# Side-chain swaps in a minibinder against an actinomycete secreted protein

The surface that this binder covered was built mostly from loops, with short stretches of helix alongside. It offered aromatic side chains, several acidic groups and a run of glycines and alanines with accessible backbone. It belonged to a secreted protein from Actinomycetes, and the sequence used may represent only one domain.

Target sequence: MQRPLLFLDVDGTLLPYGGAATPATAGQWGQWQHTSNPQLAKLVPGHGPRLLALPCELVWATAWMHDANEVIAPLLGLPELPVADLPDAEPDAESDAEEEGAAGGPHWKTRALVEIALGRPFVWVDDEISDLDRVFVAARHQGQVLLHRVDSAVGLTDADFAAIDDWLRGVVFGGL

The binder had 63 residues and met the target with two helices.

Starting binder: RTLEEEYKRFVRMLKIHEKGYLKSLEVNADAPISVKIQYFKNFVISVRKTTLEFLRWLKENFG

All structures and binding effects described here were computed, and none was measured. Each variant carried one swap and was compared with the parent sequence, meaning the best design up to that point.

## Y39->I

In helix 2 of the binder, Y39 formed a hydrogen bond to the backbone of target G19. Replacing it with isoleucine was predicted to stabilize the complex, and the swap was kept.

I39 rested against target A20. Binder N28 picked up contact with target G18 and a hydrogen bond to the G19 backbone, while binder S24 lost its bond to the backbone of target Y17. The smaller side chain may have let this loop settle against N28.

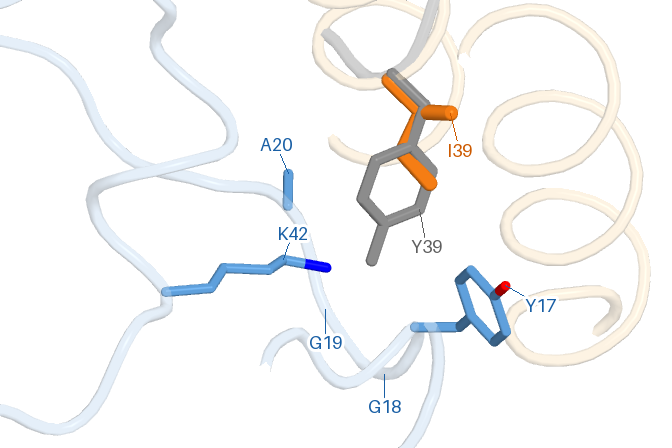
Y39->I beside target Y17, G18, G19 and A20, with the old side chain in gray, the new one in orange and target residues in blue. Here and below, any dashes link polar atoms that lie close in one sampled model; a bond that most other predictions lack is treated as absent in the text.

## R9->I

Binder R9, in helix 1, formed salt bridges with target D67 and E70. With isoleucine there, computed binding went down sharply.

I9 only grazed D67, the binder shifted on the target, and binder N28 and I45 lost contacts with target G18 and W32, respectively. A short hydrocarbon cannot pair with carboxylates, and the shift suggested that the salt bridges had helped position the whole binder. R9 stayed.

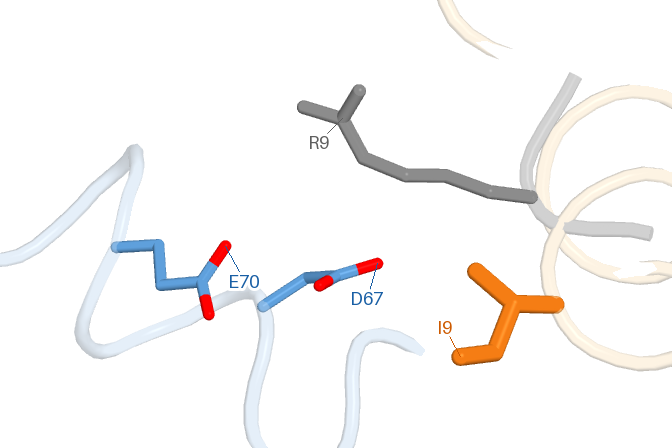
R9->I with target D67 and E70.

## G20->T

Glycine at binder position 20, in helix 1, made only faint contact with target Y17. The threonine variant ranked higher and became the parent sequence.

T20 lay against both Y17 and Q39 of the target. It probably filled space that glycine had left empty, and replacing a flexible glycine may also have steadied the helix.

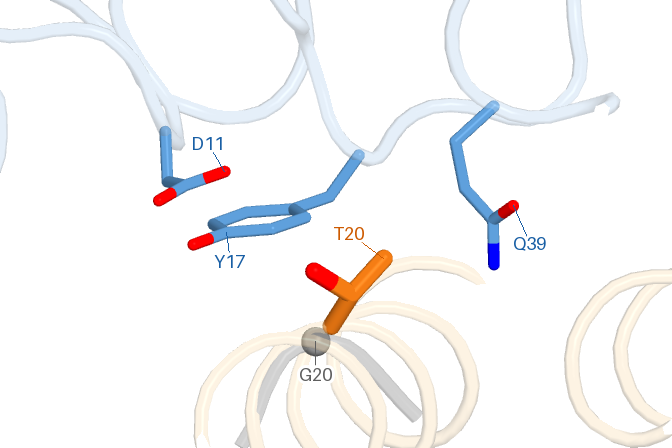
G20->T among target D11, Y17 and Q39.

## R12->L

From helix 1, binder R12 hydrogen-bonded to the backbone of target A63, leaned on M65 and formed a salt bridge with D67. The swap to leucine brought a predicted loss and was dropped.

L12 touched only target A63. Leucine suits a helix, but its nonpolar contact apparently could not replace the reach and polar interactions of arginine.

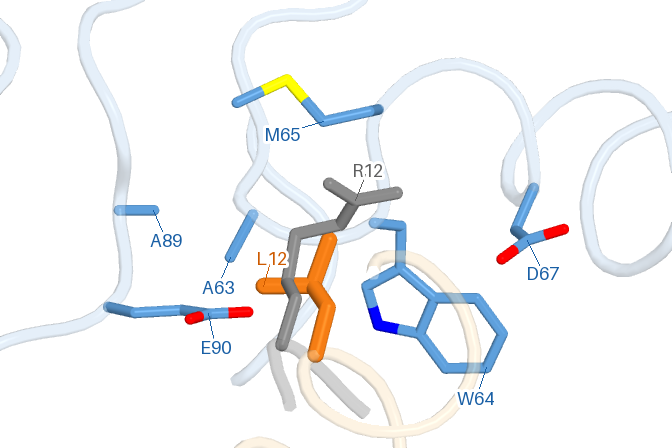
R12->L near target A63, W64, M65 and D67.

## I45->V

Binder I45, in helix 2, sat against target P38. Shortening it to valine left computed binding about the same. V45 still reached the proline, so the extra carbon of isoleucine seemed to add little. The parent sequence retained I45.

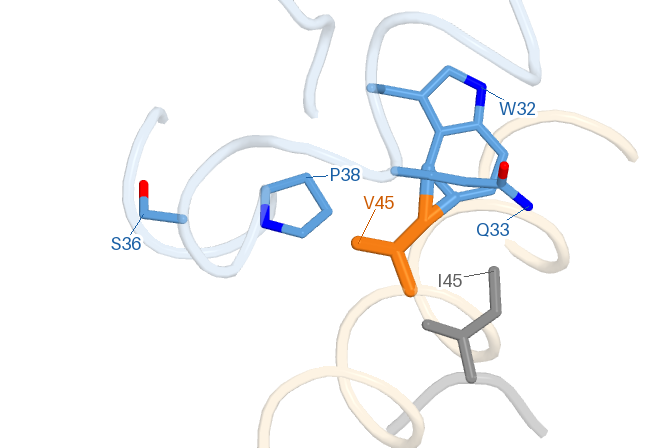
I45->V with target W32, Q33, S36 and P38.

## V27->W

V27, in binder helix 1, nestled against target Y17 and A153. Tryptophan at this position was predicted to destabilize the complex severely.

W27 kept both partners, added target G18 and hydrogen-bonded to target S152. However, neighboring binder N28 lost its contact with G18 and its hydrogen bonds to the backbone of target Y17 and G19. The bulky ring probably pushed N28 off the loop, costing more than the new contacts supplied. Valine remained.

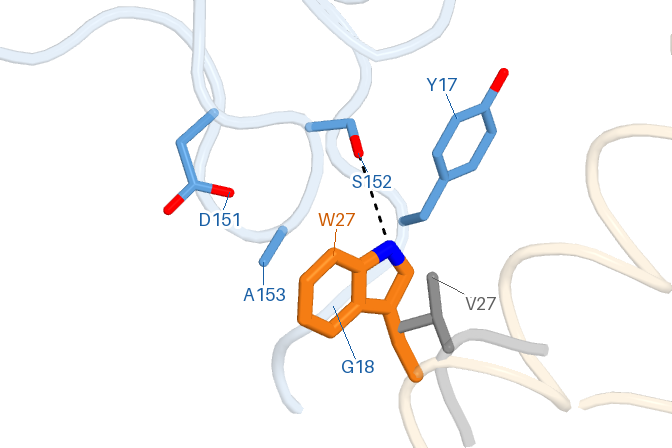
V27->W beside target Y17, G18, S152 and A153.

## K49->G

The binder's K49, in helix 2, lay against target S36. Removing its side chain gave a predicted gain, and glycine was carried forward.

G49 scarcely reached S36, while on the other helix binder K23 gained a salt bridge with target E128. The local contacts did not explain the gain, and glycine usually weakens a helix. One possibility was that a long, charged side chain fitted poorly here.

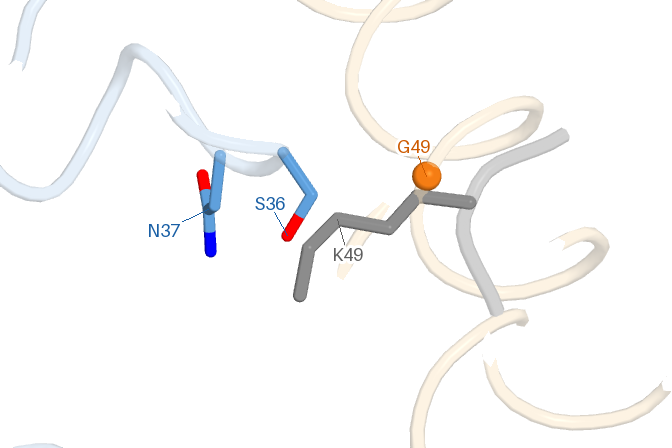
K49->G with target S36 and N37.

## R12->E

In the updated parent sequence, binder R12 rested on target M65. Reversing its charge with glutamate was expected to reduce affinity, so arginine was retained.

E12 sat near the likewise negative E90 of the target, and a new contact between binder M13 and target D67 did not compensate. Together with the leucine variant, this suggested that the acidic surroundings favored a positive side chain.

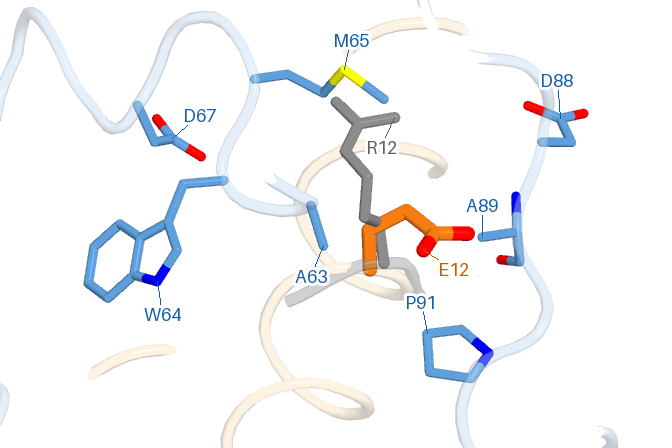
R12->E near target A63, M65, D67 and D88.

## N42->M

Binder N42, in helix 2, hydrogen-bonded to the backbone of target A21 and touched P38. A methionine variant ranked about level with the parent sequence and was not adopted.

M42 exchanged that bond for contact with target W32, P38 and Q39. Elsewhere, binder R12 and S24 gained hydrogen bonds to the target backbone and binder K41 reached target W29, but binder K23 lost its salt bridge and N28 lost part of its hold on the loop. These changes may have cancelled out.

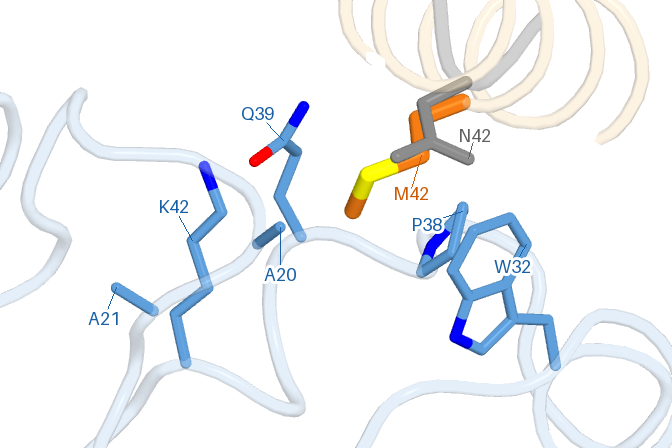
N42->M among target A21, W32, P38 and Q39.

## V27->F

This swap put phenylalanine in place of binder V27, which touched target Y17 and A153. Computed binding went down, and valine was kept.

F27 added contact with target G18, but binder N28 lost both its G18 contact and its bond to the Y17 backbone. Binder K23 also lost its salt bridge, although binder R12 gained a hydrogen bond. As with tryptophan, an aromatic ring appeared to crowd the adjacent asparagine.

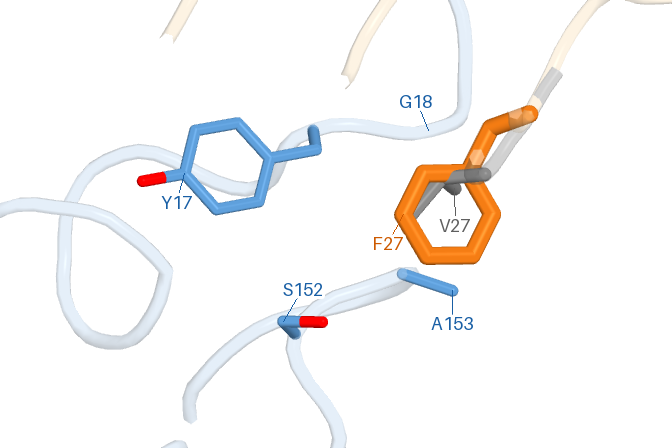
V27->F beside target Y17, G18, S152 and A153.

## G49->N

Binder G49 lay just within reach of target S36. Asparagine produced no clear predicted gain or loss, and glycine stayed.

N49 touched S36 and hydrogen-bonded to the backbone of target T35. Because it did about as well as glycine, the earlier gain probably came from removing lysine rather than from anything unique to glycine.

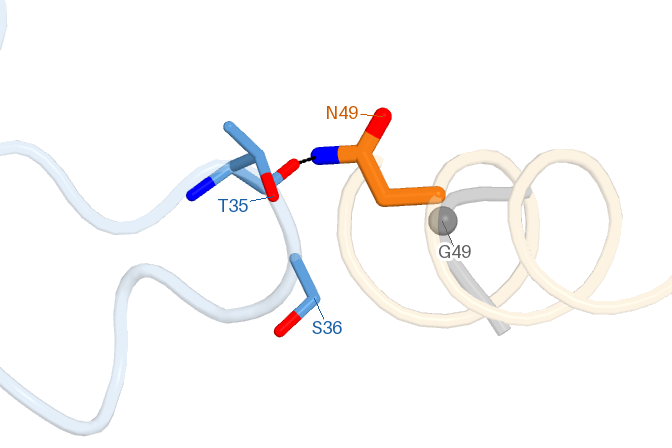
G49->N with target T35 and S36.

## K8->H

K8, in binder helix 1, had no lasting contact with the target. Swapping it for histidine was expected to leave affinity essentially unchanged. H8 found no steady partner either, as would fit a position outside the interface, and the swap was set aside.

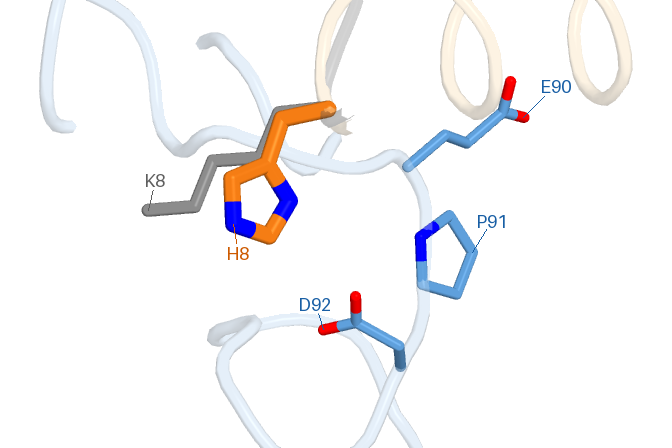
K8->H with target E90, P91 and D92.

## F62->L

Near the end of helix 2, binder F62 lay away from the target. The leucine variant ranked alongside the parent sequence, which kept F62.

L62 also stayed clear of the target. The salt bridge between binder K23 and target E128 disappeared without evident cost, suggesting that it contributed little.

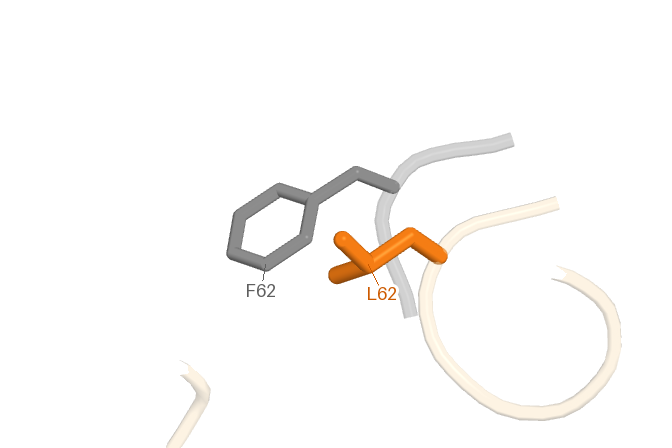
F62->L, with no target residue near enough to be drawn.

## T20->E

Binder T20 sat against target Y17 and Q39. Glutamate in its place was predicted to destabilize the complex and was not kept.

E20 still touched Q39 and even hydrogen-bonded to it, but no longer met Y17. Losing the aromatic contact, along with the cost of partly removing a charge from water, probably outweighed the new bond.

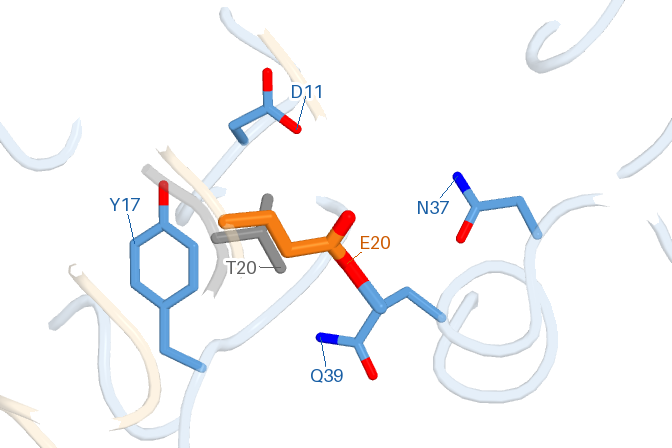
T20->E among target D11, Y17, N37 and Q39.

## N42->D

Aspartate replaced binder N42, whose partners were target P38 and the backbone of A21. Computed binding hardly moved, and asparagine remained.

D42 kept those partners and added hydrogen bonds to the backbone and side chain of target T22, while binder I45 gained contact with target W32. The extra bonds may only have repaid the cost of stripping water from a carboxylate.

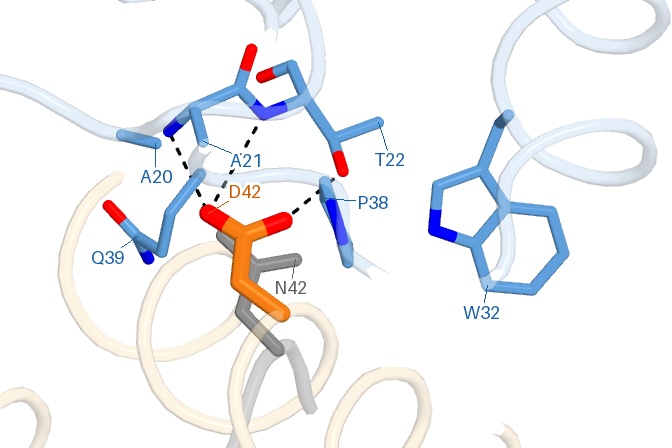
N42->D near target A21, T22, W32 and P38.

## S46->A

The hydroxyl of binder S46, in helix 2, hydrogen-bonded to target N37. Removing it with an alanine swap was predicted to be neutral.

A46 still lay against N37. Its close fit and strong helix preference may have offset the missing bond. The parent sequence kept serine.

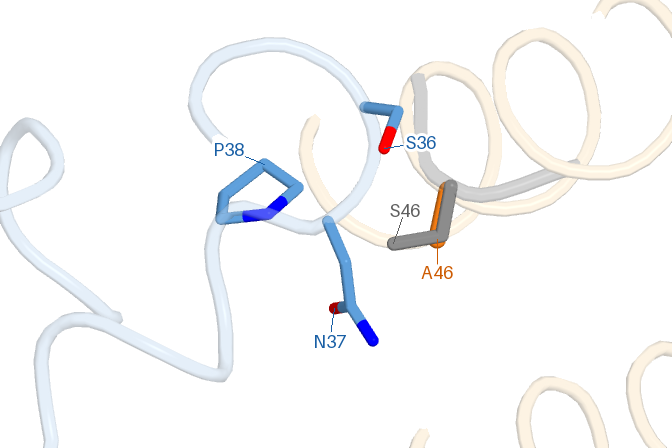
S46->A with target S36, N37 and P38.

## T20->V

Binder T20, in contact with target Y17 and Q39, was exchanged for the similarly shaped valine. The variant ranked about the same, so threonine stayed.

V20 held both contacts and also touched target D11. Read with the glycine and glutamate results, this suggested that a compact, branched shape mattered more than the hydroxyl group.

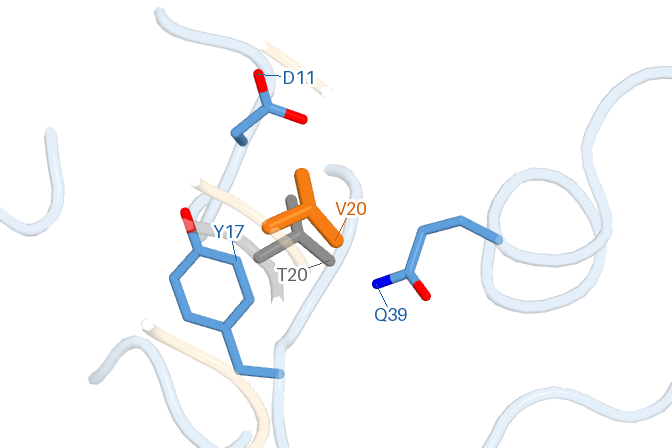
T20->V among target D11, Y17 and Q39.

## K8->E

Glutamate reversed the charge of binder K8, which had no steady target partner. No appreciable change in affinity was predicted, and lysine was retained.

E8 likewise made no lasting contact, although binder R48 gained a hydrogen bond to the backbone of target Q33. Charge seemed to matter little here, even directly beside binder R9.

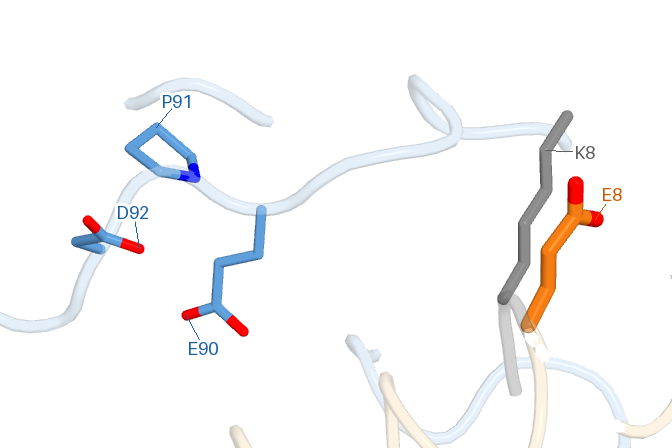
K8->E with target E90, P91 and D92.

## The design with Y39->I + G20->T + K49->G

The best design overall carried these three swaps. It ranked far higher than the starting binder, and its interface was predicted with confidence.

Final binder: RTLEEEYKRFVRMLKIHEKTYLKSLEVNADAPISVKIQIFKNFVISVRGTTLEFLRWLKENFG

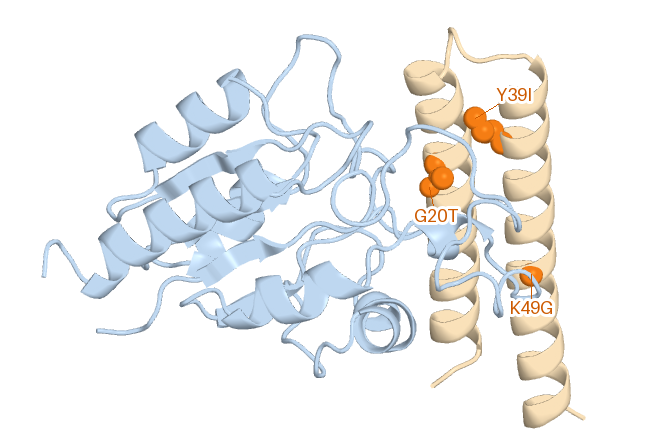
The whole final complex, with the target in pale blue, the binder in pale orange and the side chains that differ from the start as orange spheres.

## What this target wants from a binder

On binder helix 1, the predictions favored arginine at position 9, facing target D67 and E70, and at position 12, near target M65 and its acidic neighbors. They also favored compact, branched side chains around target Y17: threonine or valine at 20 and valine at 27, leaving binder N28 room to bond to the loop backbone. Binder M13 and I16 covered target W64, and binder K19 paired with target E128, but these positions were never varied.

On helix 2, the predictions preferred isoleucine to tyrosine at 39, against target A20, and glycine or asparagine to lysine at 49. Binder positions 42, 45 and 46 touched the target yet tolerated the swaps tried, as did the noncontacting positions 8 and 62.

The choices to avoid, judging by the predicted losses, were giving up the arginine at 9 or 12, leaving glycine or placing glutamate at 20, and putting an aromatic ring at 27. Extra contacts alone did not reliably raise computed binding, especially when they came at a neighbor's expense.